The target was a MaoC family dehydratase N-terminal domain-containing protein from Bradyrhizobium, possibly represented here by a single domain. Its binding site combined a strand edge, the loop leading into it, and neighbouring helices bearing hydrophobic side chains. All structures and changes in binding described here came from computation, not from experiment.

The target sequence was: MEELRKIDKTFIGRKRSSTSIKVEASQLRMFLTSTGEDGPIFRDLEVARAAGFRGIPIPATYLFCLHLLSAKEPYDFYRGIGIEVGRLLHGEQSFVYHGPVCVGDVLSFEAKISDVVDKKEGAMTLVTQHVYVENQEKQHVADMIVNTVVLNSIVEGAIA

The starting design, a 93-residue minibinder, was: NRLTMSAEKLEDGYRMMMILDPDDDDEDSLRTYSVMEVKPIEKNGVVRLRMIGNPIEVPLGEADDEAVFARLEERLEALLEDEEFLALFDDDN

Here is the predicted structure of the unmutated complex.
């Protein structure tokens, strides 16, 4: 068994600094264009209102972009708990929406580490964050579960 | 900080490329690159994203966008074939 640099499980419960972002139409349009989303509901206020929204809604997948864009230094948190960026792998995210998110809303994100689980006999650690999302009216509009994989090898010769 | 992003549409998702630039132009300041393949699934009010990829930080004085993205795309392809990594996210319970 090779030596592995594991993540300290006492970090469970550690909060990230709260962040916020306004949903801007120009950034949303860039995402829509880049991902090939042609739906008029995301581009035309009259279409959105006819569908029952108070404004132009975001596509459901856009929340991860908003969370990422809200952070000035998105990887500083990981460095602060001993995780080098080169050991990070993107993993999986899940979102549950409790209300609509529309252009012009201001979202705040409060994330915390909710779990730290060693995998593959300690070769990897799965770090789970729970992200609480509120809008400008303090309404709870979403919950996010963010899974990130950390490679625990810090001895390059031991793995390669 | 400034974020630049682009994506290529895939059959069931997209490949996202991201650059996060620092506020200053010091050659030791870090530019963050990320390439990821994003496969969204929406079911019963839950949106699930399988995001396979990794970020890297490179000092501005060493940043070569084309070379860095080429490296990240190679790593992405390797991750997409790594059954042990992918199994971490299987939802068959």
């Amino acid at each position: 068994m090779e030596e592995l640099r594991k993540i300290d499980k006492t970090f469970i419960g550690r909060k990230r600094s709260s962040t916020s972002i306004k949903v801007e139409a120009s950034q949303l349009r860039m995402f829509l264009t880049s991902t090939g989303e042609d739906g008029p509901i995301f581009r035309d206020l009259e279409v959105a209102r006819a569908a029952g929204f108070r404004g132009i809604p975001i596509p459901a997948t856009y929340l991860f972009c908003l969370h990422l864009l809200s952070a000035k230094e998105p990887y500083d948190f990981y460095r602060g708990i001993g995780i080098e960026v080169g050991r990070l792998l993107h993993g999986e995210q899940s979102f549950v929406y409790h209300g609509p998110v529309c252009v012009g809303d201001v979202l705040s994100f409060e994330a915390k580490i909710s779990d730290v689980v060693d995998k593959k006999e300690g070769a990897m650690t799965l770090v789970t964050q729970h992200v609480y999302v509120e809008n400008q009216e303090k309404q709870h509009v979403a919950d996010m579960i963010v899974n990130t994989v950390v490679l625990n090898s810090i001895v390059e010769g031991a793995i390669a | 900080n400034r974020l630049t992003m682009s994506a290529e549409k895939l059959e069931d998702g997209y490949r996202m490329m991201m650059i996060l630039d620092p506020d200053d132009d010091d050659e030791d300041s870090l530019r963050t690159y990320s390439v990821m393949e994003v496969k969204p699934i929406e079911k019963n009010g839950v949106v699930r994203l399988r995001m396979i990829g990794n970020p890297i930080e490179v000092p501005l004085g060493e940043a070569d966008d084309e070379a860095v993205f080429a490296r990240l795309e190679e790593r992405l392809e390797a991750l997409l074939e790594d059954e042990e990594f992918l199994a971490l996210f299987d939802d068959d319970n």

The binder's fourth strand paired with the target backbone at Gly91, Gln93 and Phe95. Its sheet covered the target's Thr35, Thr61 and Phe64, while its helices met the target's Leu89 and Val149. Each mutant was built on the best design so far and compared with it; every swap was in the binder.

The first mutant changed threonine 32 to valine, leucine 49 to methionine and arginine 50 to proline. Per the model, binding moved upward. Val32 kept the contact with target Tyr75, without a hydroxyl to bury. Met49 lay against target Thr61, Phe64 and Phe95 as leucine had, and Pro50 only grazed the target strand. Binder Met18 and Met36 now also reached target Phe64, so fuller burial of that ring may have helped, although no single swap could be credited. All three were carried forward.

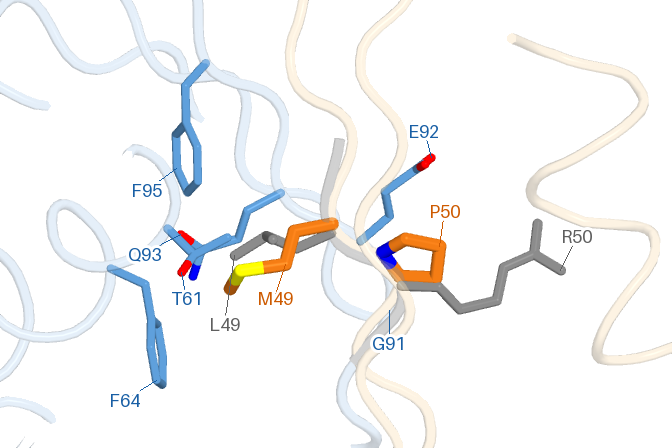
Leucine 49 to methionine and arginine 50 to proline near target Thr61, Phe64, Gly91 and Phe95, with old side chains gray, new ones orange and target residues blue. The close-ups each come from a single predicted structure, whose polar contacts are dashed; the text counts only contacts that most of the models share.

For asparagine 1 to leucine with leucine 20 to phenylalanine, the computed result was weaker binding. Leu1 made a backbone hydrogen bond to target Lys72, and Phe20, in the second strand, extended its reach from target Pro74 to Leu68 and Tyr75. However, binder Met18 and Met36 left target Phe64, suggesting that gains at the rim were paid for at the centre.

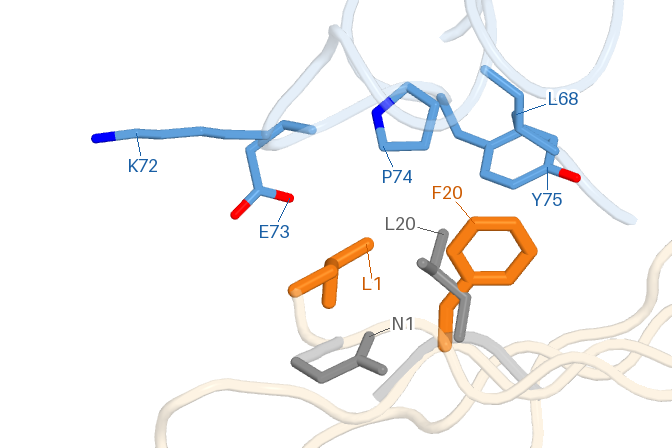
Asparagine 1 to leucine and leucine 20 to phenylalanine near target Leu68, Lys72, Pro74 and Tyr75, with the old binder laid onto the new pose.

When glycine 45 went to isoleucine and methionine 51 to histidine, predicted binding deteriorated. Ile45, in a loop, added a backbone hydrogen bond to target Tyr97. His51 hydrogen-bonded to target Gln93 but gave up methionine's contact with Phe64, and binder Ser34 lost its hydrogen bond to target His90. A polar ring was probably a poor substitute for a flexible hydrophobic chain there.

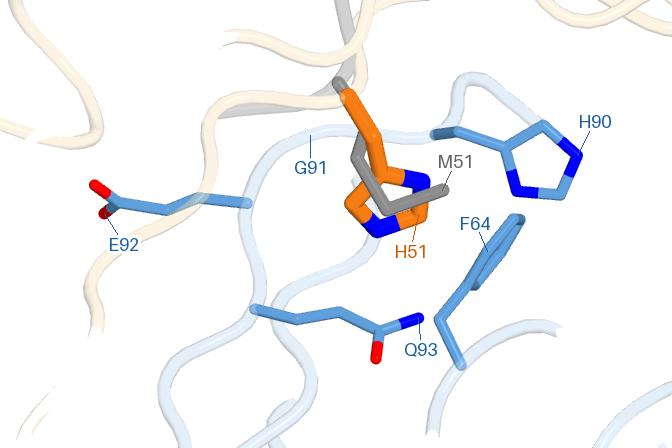
Methionine 51 to histidine among target Phe64, His90, Glu92 and Gln93.

Under arginine 2 to lysine, serine 6 to lysine and glycine 53 to serine, modelled binding was impaired. Neither lysine, both in the first strand, made a lasting contact. Ser53 retained the backbone hydrogen bond to target His90, yet binder Ser34 and Met36 both let go of that histidine. Adding a side chain to this loop may have disturbed the local fit.

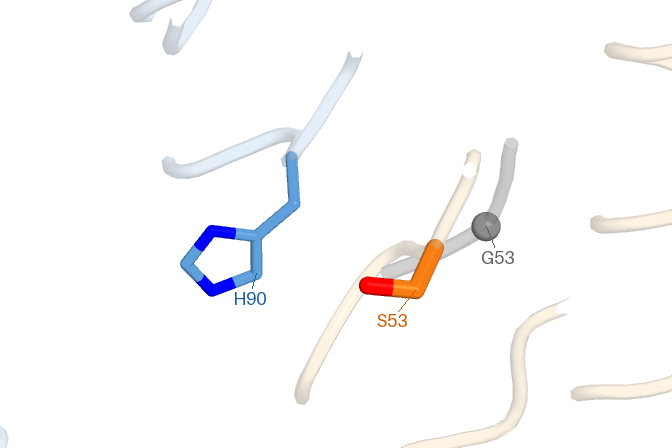
Glycine 53 to serine beside target His90.

With tyrosine 14 to arginine and glycine 45 to glutamate, binding in the model fell steeply. Tyr14, in the second strand, had rested on target Thr35, and Gly45 had skimmed target Phe95 and Val96. Charges may have suited these largely nonpolar surroundings poorly, but the mutant could not be placed reliably, so no new contacts were available to explain the result.

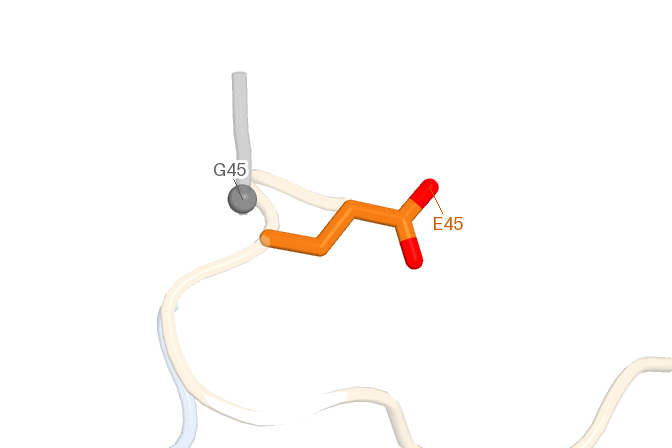
Glycine 45 to glutamate, with no target residue close enough to be drawn.

Computation for asparagine 1 to serine, alanine 7 to tyrosine and asparagine 54 to leucine gave essentially unaltered binding. Ser1 found no steady partner. Tyr7 spread over target Phe31, Ser34, Thr35 and Cys65 but lacked alanine's backbone hydrogen bond to target Ser34, while Leu54 loosened the loop's contact with target Leu89. Gains and losses apparently cancelled, and the swaps were not kept.

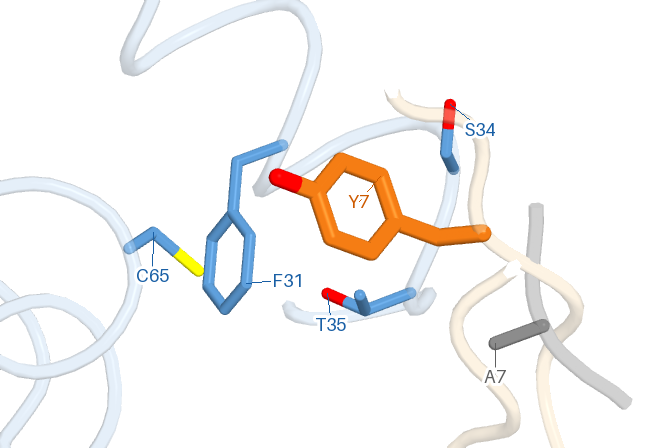
Alanine 7 to tyrosine near target Phe31, Ser34, Thr35 and Cys65.

After tyrosine 14 to asparagine and phenylalanine 89 to threonine, predicted binding deteriorated sharply. Asn14 scarcely reached target Thr35. In the second helix, Phe89 had covered target Gly91, Leu126 and Val149, whereas Thr89 merely brushed Val149. Binder Met51 also lost its backbone bond to target Gly91. Both swaps replaced a ring with a small polar group, probably leaving target surface uncovered.

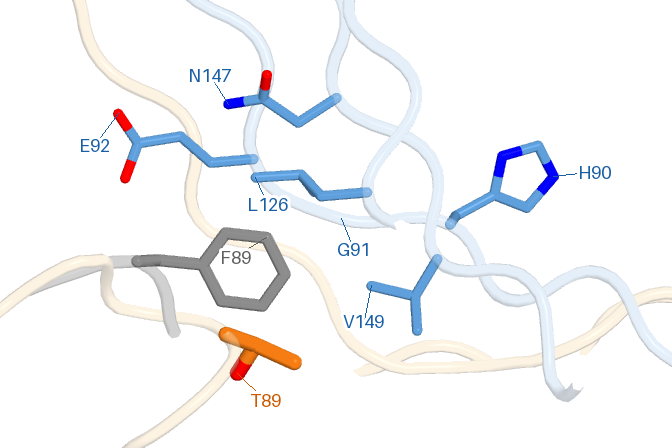
Phenylalanine 89 to threonine near target Gly91, Leu126 and Val149.

Under methionine 51 to isoleucine, isoleucine 52 to methionine and phenylalanine 85 to valine, computed binding was severely impaired. Ile51 still touched target Phe64 and Gln93 but no longer paired with Gly91, and position 52 remained marginal. Val85, in the second helix, was evidently too short to replace phenylalanine against target Leu89 and Val149. Either the strand or the helix defect could have dominated.

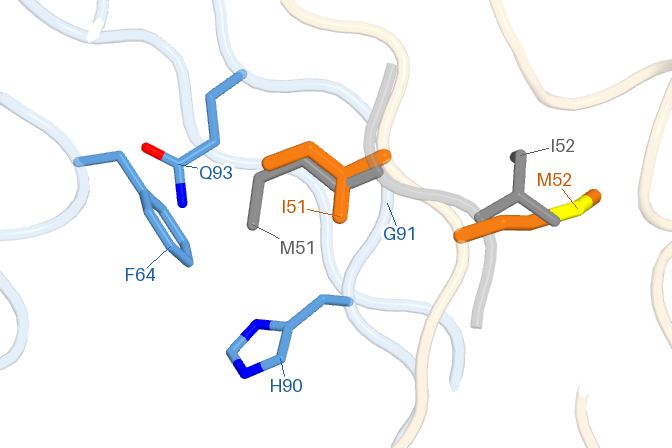
Methionine 51 to isoleucine and isoleucine 52 to methionine near target Phe64, His90, Gly91 and Gln93.

Following arginine 2 to lysine, valine 46 to lysine and aspartate 82 to glutamate, the model moved binding neither up nor down to any clear degree. Lys46, in the fourth strand, kept valine's contact with target Val96, presumably through its aliphatic stem. The other swaps conserved charge at positions that hardly met the target. None was retained.

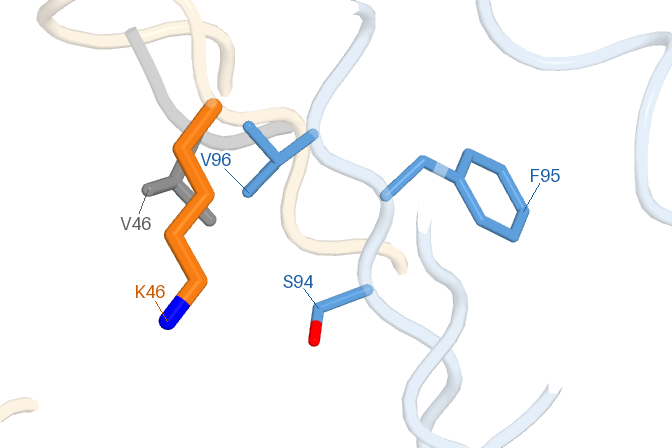
Valine 46 to lysine beside target Ser94, Phe95 and Val96.

For glycine 45 to phenylalanine, proline 50 to histidine and phenylalanine 85 to proline, the calculation gave much weaker binding. Phe45 made only glancing contacts, while His50 gained a hydrogen bond to target Glu92. Pro85 touched target Leu89 and Met124 but lost Val149, and proline may also have distorted the helix. As with valine, removing this ring accompanied a large predicted loss.

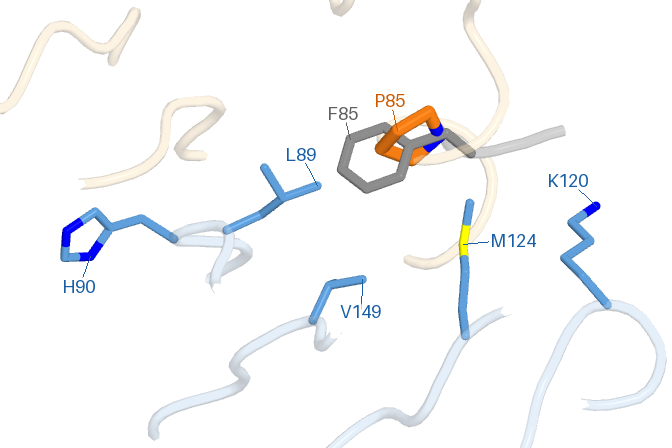
Phenylalanine 85 to proline near target Leu89, Met124 and Val149.

When methionine 36 went to glutamine, glycine 45 to methionine and valine 46 to leucine, predicted binding deteriorated greatly. No trustworthy arrangement of the complex emerged, so the cause remained uncertain. Met36, in the third strand, had bridged target Phe64 and His90, where a polar amide might be costly to bury. Gly45 had also been replaced again, and its backbone freedom may have mattered.

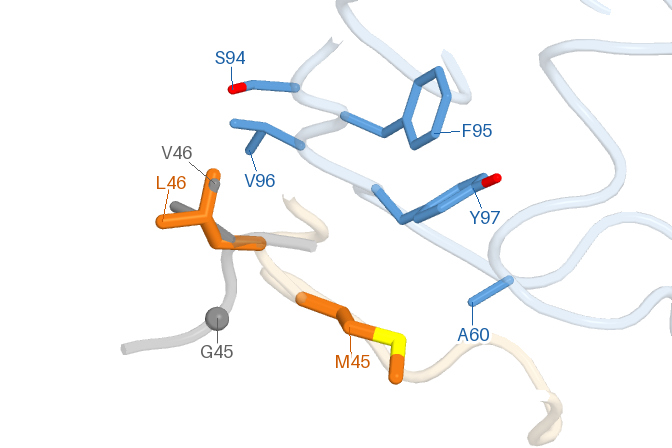
Glycine 45 to methionine and valine 46 to leucine near target Phe95, Val96 and Tyr97.

Under valine 47 to phenylalanine, glutamate 57 to tryptophan and glutamate 84 to phenylalanine, modelled binding was impaired. Phe47 added target Tyr97 to valine's contacts with Ala60 and Phe95. Trp57 and Phe84 also touched more of the target, but sacrificed salt bridges to its Arg79 and Lys120, respectively, and binder Pro55 left target Tyr75 and Val85. Extra aromatic surface seemingly did not repay the lost charge pairing and loop contacts.

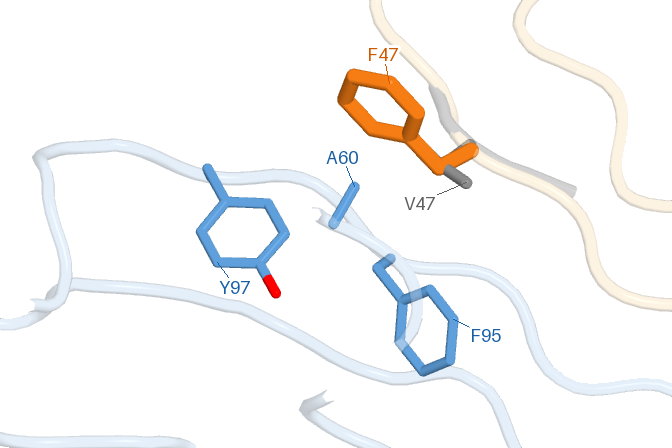
Valine 47 to phenylalanine beside target Ala60, Phe95 and Tyr97.

With valine 47 to alanine and leucine 79 to alanine, binding in the model moved far downward. Ala47 stayed paired with target Phe95 but no longer reached Ala60. Ala79, in the first helix, lost target Leu89 altogether, and binder Ser34 and Met36 released target His90. The truncations probably left hydrophobic gaps in separate parts of the interface.

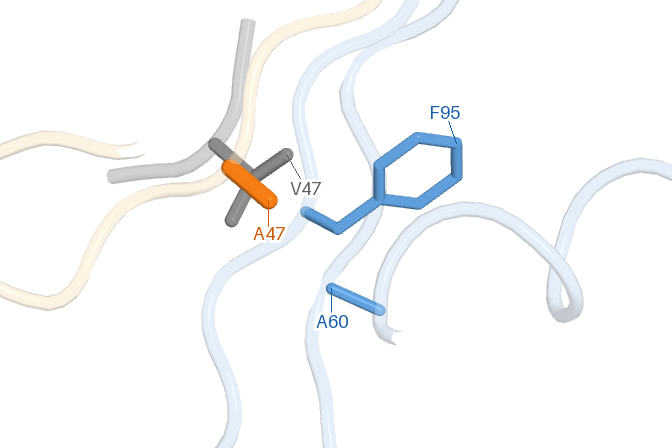
Valine 47 to alanine beside target Ala60 and Phe95.

The computed effect of alanine 7 to valine and methionine 49 to tyrosine was much weaker binding. Val7 lay against target Phe31, Ser34 and Thr35 without alanine's backbone hydrogen bond. Tyr49 kept target Thr61 and Phe95 but lost Phe64. Since a mutant with a larger residue at position 7 had been tolerated, the likelier cause was a rigid ring where leucine and methionine had both fitted.

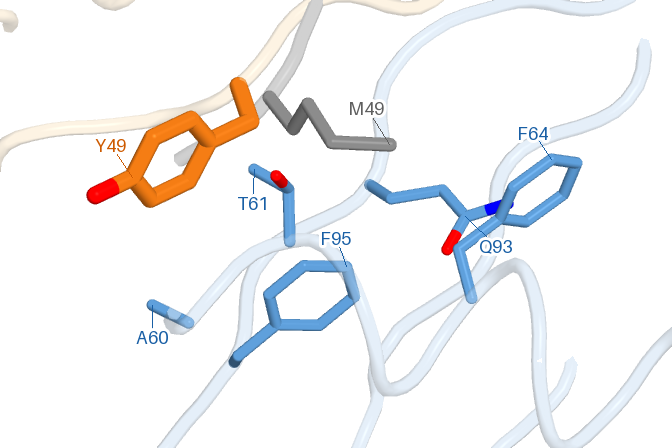
Methionine 49 to tyrosine among target Thr61, Phe64, Gln93 and Phe95.

After tyrosine 14 to histidine and proline 40 to lysine, predicted binding improved. His14 stayed against target Thr35 and added a hydrogen bond to its backbone. Unlike arginine or asparagine, it offered a ring as well as a polar group. Lys40, in the third strand, kept proline's contact with target Thr61. Binder Met51 gained target His90 and binder Phe89 gained target Glu92, although Ala7 lost its backbone bond. The histidine's hydrogen bond was a plausible contributor but was not tested alone. Both swaps were kept.

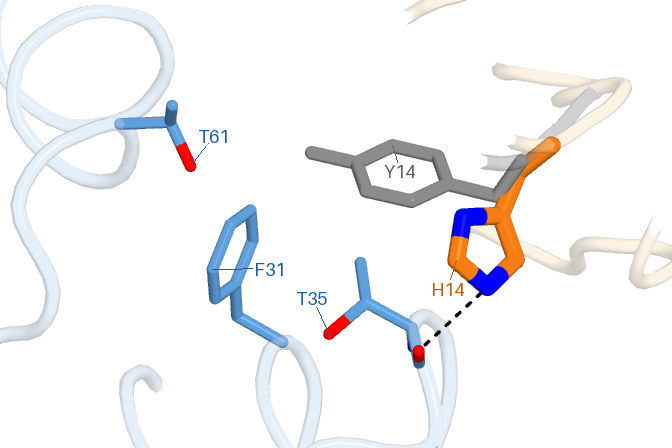
Tyrosine 14 to histidine near target Phe31, Thr35 and Thr61.

This mutant was the best design overall, with a confidently modelled interface and far better predicted binding than the start. It carried His14, Val32, Lys40, Met49 and Pro50.

Its sequence was: NRLTMSAEKLEDGHRMMMILDPDDDDEDSLRVYSVMEVKKIEKNGVVRMPMIGNPIEVPLGEADDEAVFARLEERLEALLEDEEFLALFDDDN

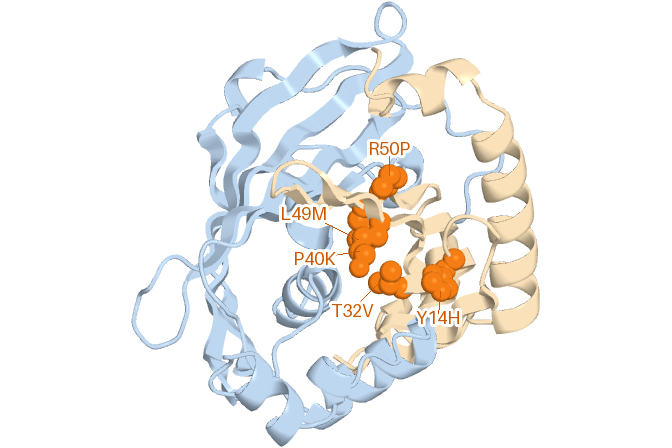
The whole final complex, with the target pale blue, the binder pale orange and side chains that differ from the start as orange spheres.

Taken together, the predictions favored a binder whose residues 47, 49, 51 and 53 paired with the target backbone from His90 to Phe95. They favored flexible hydrophobic side chains at binder positions 36, 49 and 51 around target Phe64, valine at 47, and a hydrogen-bonding ring at 14 against target Thr35. On the helices, the preferred residues were Leu79, Phe85 and Phe89, covering target Leu89 and Val149. Binder Glu57 and Glu84 were best left paired with target Arg79 and Lys120, and binder Ser34 with target His90, a bond missing from many weaker mutants.

The predictions disfavored shrinking the hydrophobic anchors, placing rings at 49 or 51, trading salt bridges for bulk, and replacing Gly45 or Gly53. Because swaps always came in groups, these preferences remained inferences about individual positions.